A site that mixes greasy and polar side chains poses a chemical problem: a binder must cover the first kind without burying the second unpartnered. Our target, a co-chaperone DjlA N-terminal domain-containing protein from Bacteroidota, offers such a surface, built mostly from helices.

Target: MDKHHIFKNYESFILFLLIHVGSSDYSLKGSEIEVILSKMEDYFPDIDDMDQLRSKFVSLKDEYEELSDSDINHIIYHNYLHYKNDRINANRILNDLQEVIMADGFIHDMETKTIEAIKKLLNIRETDL

The first baseline, an 88-residue minibinder: MSEEEFEGLSKEEKKDIAALMIFLAMVEMNGNYNLKKYLKELIEELKEEGSEEAKEAIKEAKKAIKEAEKAYEEHEKEMEEAEEILKQ

The two are predicted to dock like this:
């Protein structure tokens, strides 16, 4: 995976974004991983085998961990622009991001500021996610 | 995103990306804050141990704290730049 990568679908992009947000406390913790896996059941309904879901998660997480911070940001920007007209489940995405942030343990001030930033992103004045 | 890619965006797309820049900067600042908090607690535990290995770990932890503080300030600056873009 390189900085020009475009995910095959919006759900795979959102999974990458969830991994990035969940890693903001320096590492993905087991509680965050379980929340992400639960969301993957919703994102990939054709995958009903938990071992396959875990394998998909681990594969993407491993690719994520090899990326520089700069490459991660480029991937997020490119995919955001690529999928920006996809308005499906904007509130669902906000709730999913919030759940991952809260699952890593409580960081009151930064958690609140991060949630407010997510709300601004998903409620962008002139275009919806 | 390259500077050329950004300059080719519409005014609405530039504001949209600026909102995303603020979000990503906040995520990074949260990570740096958590790392500092964790490392400060770790340093207190290591001071009680007192071994040569603990002394070296404290040195590395203090270095990581300084790096986290620098990164936090860099992302804060990025967020301020993105806020200017949102103004037009």
């Amino acid at each position: 995976m390189d900085k020009h990568h475009i995910f095959k679908n919006y759900e795979s992009f959102i999974l990458f974004l969830l991994i990035h947000v969940g890693s903001s406390d320096y590492s993905l913790k087991g509680s965050e991983i379980e929340v992400i896996l639960s969301k993957m059941e919703d994102y990939f309904p054709d995958i009903d085998d938990m071992d396959q879901l875990r394998s998909k998660f681990v594969s993407l997480k491993d690719e994520y961990e090899e990326l520089s911070d700069s490459d991660i940001n480029h991937i997020i920007y490119h995919n955001y622009l690529h999928y920006k007209n996809d308005r499906i489940n904007a509130n669902r995405i906000l709730n999913d991001l919030q759940e991952v942030i809260m699952a890593d343990g409580f960081i009151h001030d930064m958690e609140t500021k991060t949630i407010e930033a997510i709300k601004k992103l998903l409620n962008i004045r002139e275009t919806d996610l | 995103m390259s500077e050329e890619e950004f300059e080719g965006l519409s005014k609405e797309e530039k504001k949209d990306i600026a909102a995303l820049m603020i979000f990503l900067a906040m995520v990074e600042m949260n990570g740096n804050y958590n790392l500092k908090k964790y490392l400060k607690e770790l340093i207190e535990e290591l001071k009680e141990e007192g071994s040569e290995e603990a002394k070296e770990a404290i040195k590395e932890a203090k270095k990581a704290i300084k790096e986290a503080e620098k990164a936090y300030e860099e992302h804060e600056k990025e967020m301020e730049e993105a806020e200017e873009i949102l103004k037009q």

The binder lays its second helix along the target's V21, I76, Y77, Y80 and L121, with the charged D69 and K84 nearby. Each step modifies the baseline, the best design so far. All structures and binding outcomes here are computed predictions, presumably reasonable but not measured.

## Step 1: L24W

The binder's L24, in helix 2, rests against target I76 and Y77. We flag L24W as predicted to bind far more loosely than the baseline. The model finds no reliable placement, suggesting that tryptophan is too bulky here.

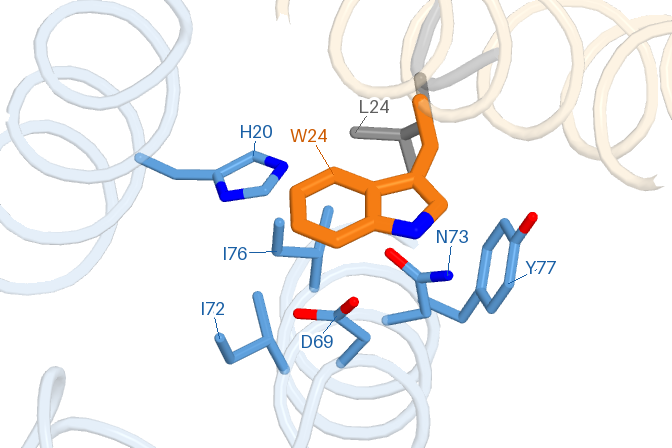
L24W overlaid on the earlier pose near target I76 and Y77, with the old side chain gray, the new orange and target residues blue. Throughout, dashed lines are the polar contacts of just the one model drawn; a bond that most other predictions lack is treated as absent in the text.

## Step 2: D16H/F23H

In binder helix 2, D16 hydrogen-bonds to target Y80, while F23 contacts target V21, I118 and L121. Following D16H/F23H, the target is predicted to be bound far worse. Docking becomes uncertain. Polar histidine may suit F23's greasy surroundings poorly, but either replacement could be responsible.

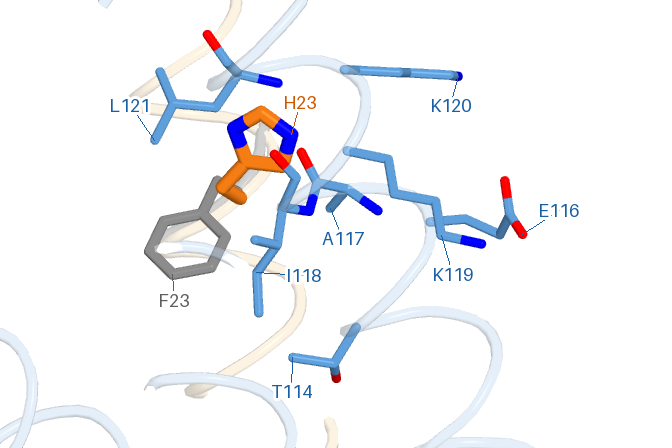
F23H overlaid on the earlier pose, near target I118 and L121.

## Step 3: F23N/E28D

This pair removes the same ring and shortens binder E28, which lies near a like charge, target D69. It would seem that F23N/E28D leaves predicted affinity far lower. No dependable complex emerges. Lost hydrophobic burial is plausible, though the replacements are not separated.

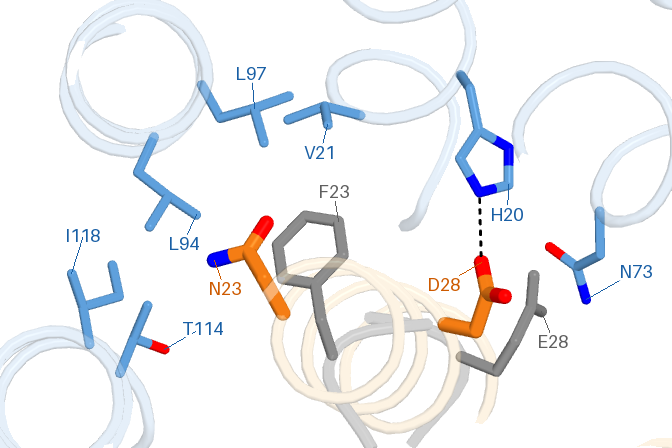
F23N/E28D with target H20, V21, N73 and I118.

## Step 4: L86D

L86, near the end of binder helix 3, only grazes target R125. The computed effect of L86D is greatly reduced engagement. The binder has no convincing placement, which so marginal a contact does not explain.

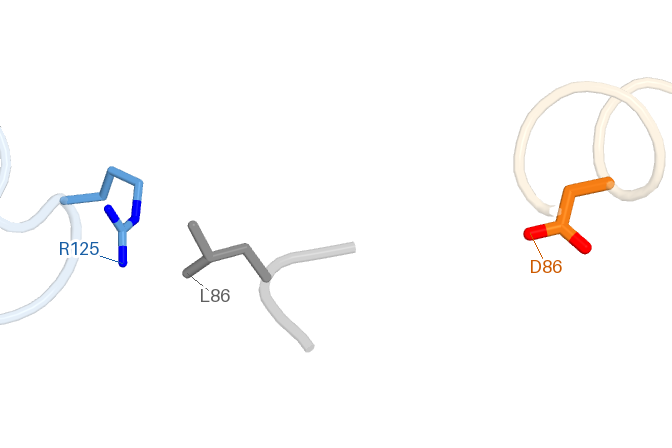
L86D overlaid on the earlier pose, beside target R125.

## Step 5: L35M

L35, in binder helix 2, leans on the target's loop residue Y26. With L35M, the modelled interaction is about as strong, and the baseline stays. Methionine also reaches Y26, apparently an adequate substitute, although binder D16 loses its hydrogen bond to target Y80.

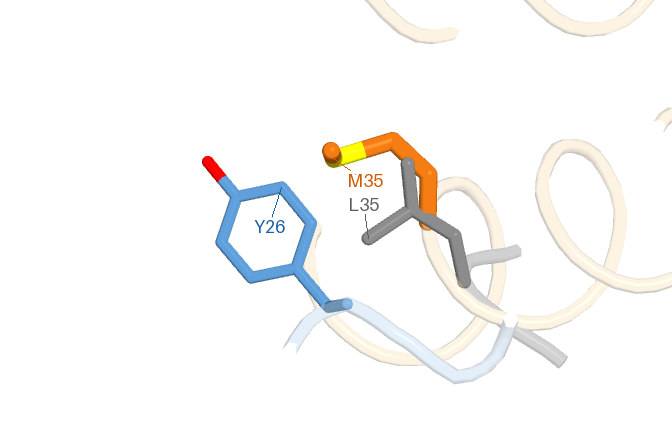
L35M beside target Y26.

## Step 6: E5D

E5, in binder helix 1, brushes target H78. Think of E5D as a predicted downgrade to binding. The shorter acid hydrogen-bonds to target H74, but binder E13 loses its salt bridge to target K84, and binder D16 its bond to target Y80. Those losses may outweigh the gain.

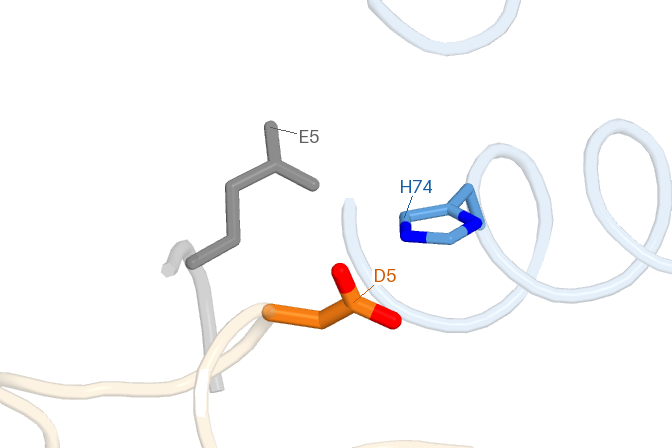
E5D near target H74, with the old binder overlaid on the new pose.

## Step 7: E60A

E60, in binder helix 3, makes no lasting target contact. We flag E60A as probably indistinguishable from the baseline in computed binding. Alanine also stays clear of the target, presumably why it matters little, and it is not kept.

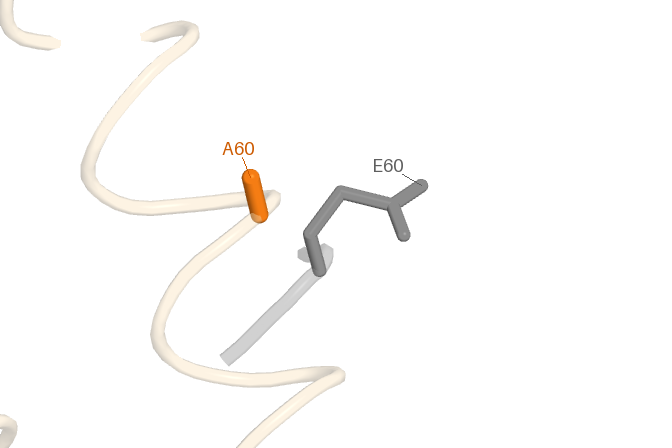
E60A, with no target residue close enough to draw.

## Step 8: A19L/L24N

In binder helix 2, A19 scarcely reaches target L121, while L24 contacts target I76 and Y77. Following A19L/L24N, the target is expected to be bound better, and this becomes the baseline.

L19 now lies against target K120 and L121, and N24 hydrogen-bonds to target H20 and N73. Leucine plausibly adds buried surface, while the compact amide satisfies polar groups that a hydrocarbon cannot. Neither replacement can be credited alone.

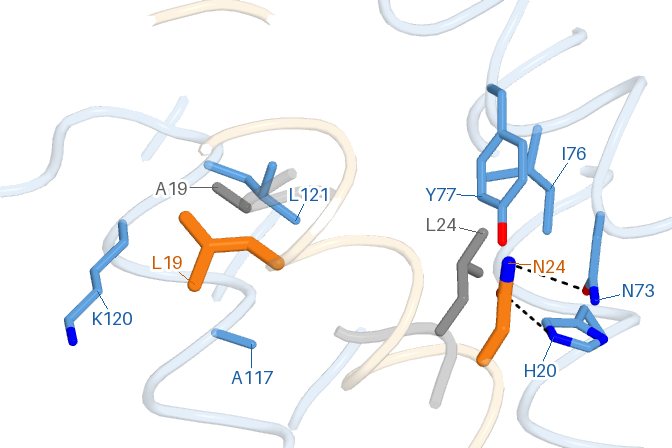
A19L/L24N with target H20, N73, K120 and L121.

## Step 9: E5Q/L20E

Binder E5 skims target H78, and L20, in helix 2, nestles among target Y77, Y80 and L121. It would seem that E5Q/L20E leaves modelled affinity far lower. The binder cannot be placed reliably. Burying a carboxylate among rings and hydrocarbon is a likely cost, though E5Q may contribute.

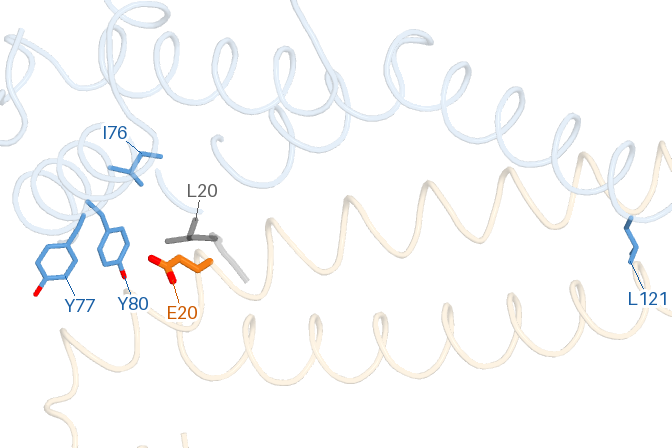
L20E among target I76, Y77, Y80 and L121.

## Step 10: L35K

Binder L35 still rests on target Y26. The predicted effect of L35K is engagement comparable to the baseline, which stays. Lysine keeps the contact, probably because its methylene chain can lie along the ring as leucine and methionine do.

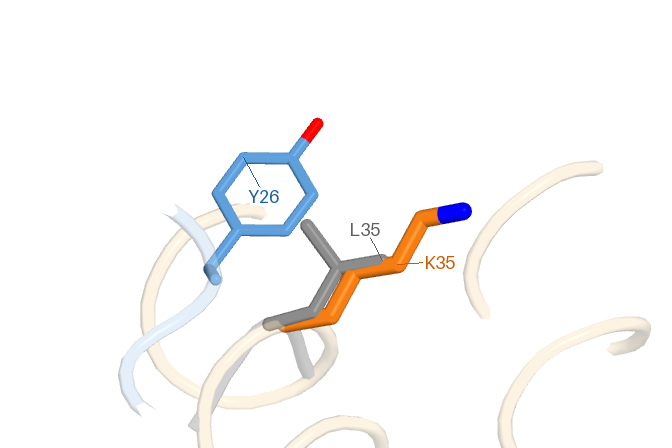
L35K beside target Y26.

## Step 11: V27A

V27, in binder helix 2, fits against target H20 and V21. Due to V27A, the modelled interaction is severely undermined. No trustworthy arrangement remains, perhaps because removing two methyl groups leaves a gap in the middle of the interface.

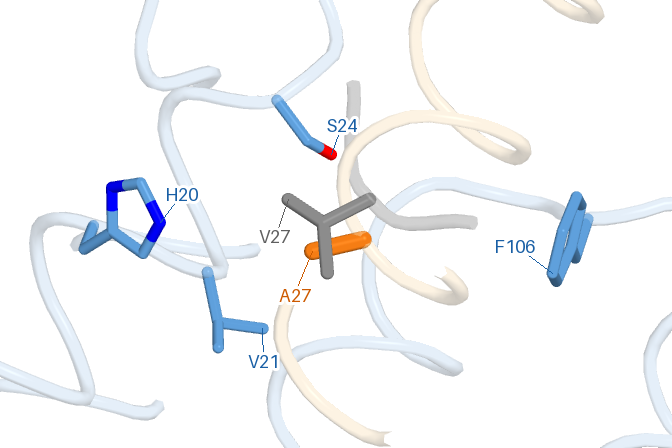
V27A with target H20, V21, S24 and F106.

## Step 12: I17W

I17, early in binder helix 2, contacts target Y77 and L81. Think of I17W as an expected downgrade to binding. Tryptophan keeps Y77 but trades L81 for target N73. Binder D16 takes over the salt bridge to target K84 from E13, and binder L20 leaves target Y80, suggesting that the large ring disturbs how the helix sits.

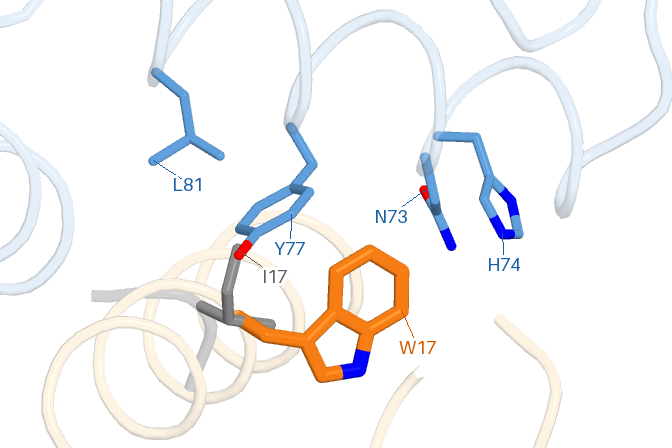
I17W with target N73, H74, Y77 and L81.

## Step 13: E5S

Binder E5 has only glancing contact with target H78. We flag E5S as probably looser in the model. Serine finds no steady partner, binder M1 loses its backbone hydrogen bond to target H74, and target K84 again switches from binder E13 to D16. As with E5D, the harm may be indirect, through E13's lost contacts.

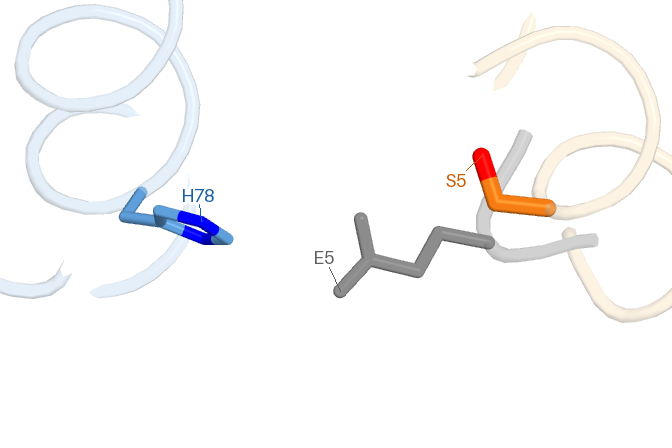
E5S near target H78.

## Step 14: E13Q

E13, in binder helix 2, touches target L81 and forms a salt bridge with target K84. Following E13Q, the target is predicted to be bound far worse. The model no longer settles on a complex. Glutamine has nearly the same shape, so the missing charge is the likely cause.

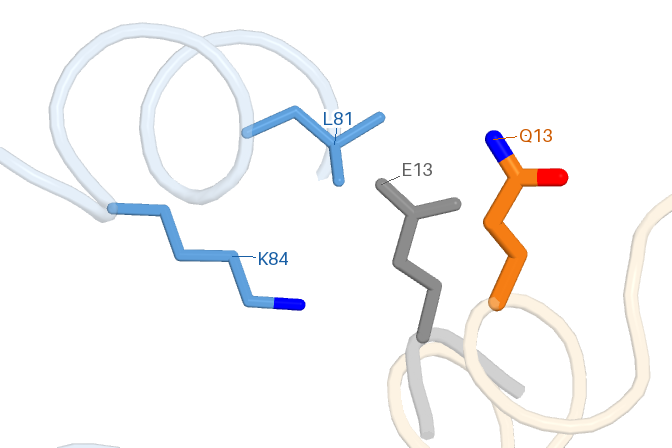
E13Q with target L81 and K84.

## Step 15: E28F

E28, in binder helix 2, holds its negative charge close to target D69. It would seem that E28F leaves predicted affinity far higher, and it joins the baseline.

The ring settles against target H20, D69 and I72. New hydrogen bonds link binder H75 to target D69, and binder N30 to the backbone of target S24. The replacement probably both relieves repulsion and adds buried surface, letting helix 3 engage the target's acid.

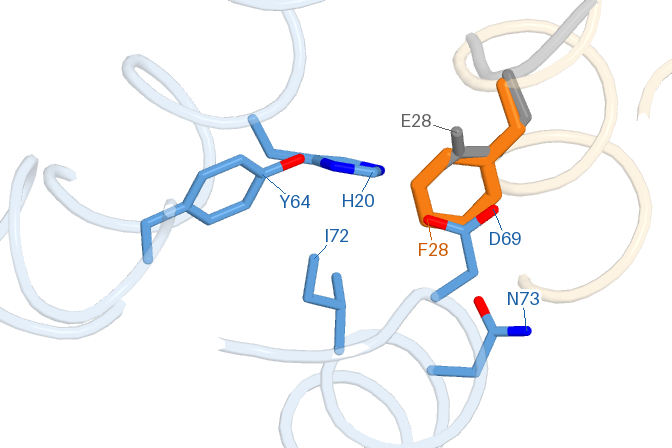
E28F with target H20, Y64, D69 and I72.

## Step 16: G31F/L35K

In binder helix 2, G31 shares a backbone hydrogen bond with target S24, and L35 contacts target Y26. The computed effect of G31F/L35K is comparable engagement, so neither is kept. F31 preserves the bond and touches target S24 and Y26, while K35 still meets Y26. Extra contact here apparently adds little.

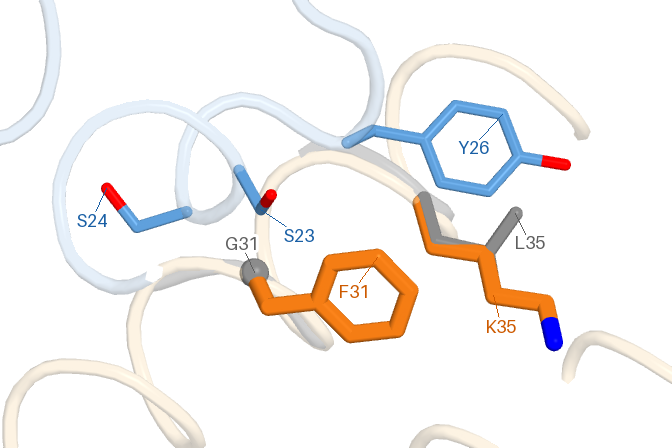
G31F/L35K with target S23, S24 and Y26.

## What the target wants

The best design carries A19L/L24N/E28F and is predicted to bind far better than the start, with a confidently modelled interface.

Final sequence: MSEEEFEGLSKEEKKDIALLMIFNAMVFMNGNYNLKKYLKELIEELKEEGSEEAKEAIKEAKKAIKEAEKAYEEHEKEMEEAEEILKQ

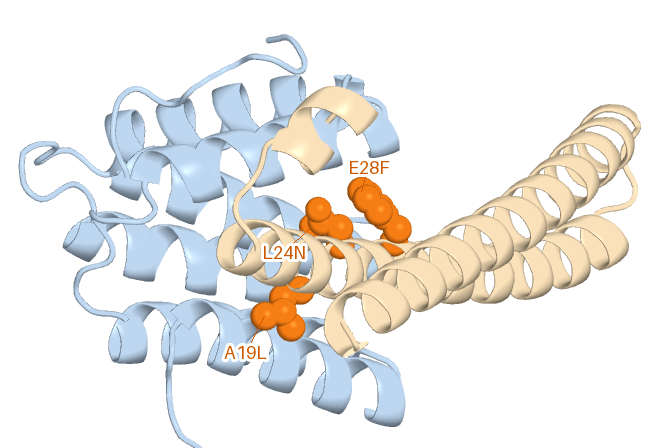
The final complex, with the target pale blue, the binder pale orange and side chains changed from the start as orange spheres.

The predictions favor a binder helix with a closely fitted hydrophobic face: I17 and L20 against target Y77, and F23 and V27 against target H20 and V21. They favor phenylalanine over an acid at binder position 28, beside target D69 and I72. As a pair, they also favor leucine at 19, reaching target K120 and L121, and a small amide at 24, bonding to target H20 and N73.

Binder position 13 is best left negative for target K84, and position 5 as glutamate. Position 35 accepts leucine, methionine or lysine against target Y26. The predictions disfavor tryptophan at 17 or 24, alanine at 27 and, for unclear reasons, aspartate at 86. Polar side chains at 20 and 23 also look risky, although they appear only alongside other replacements.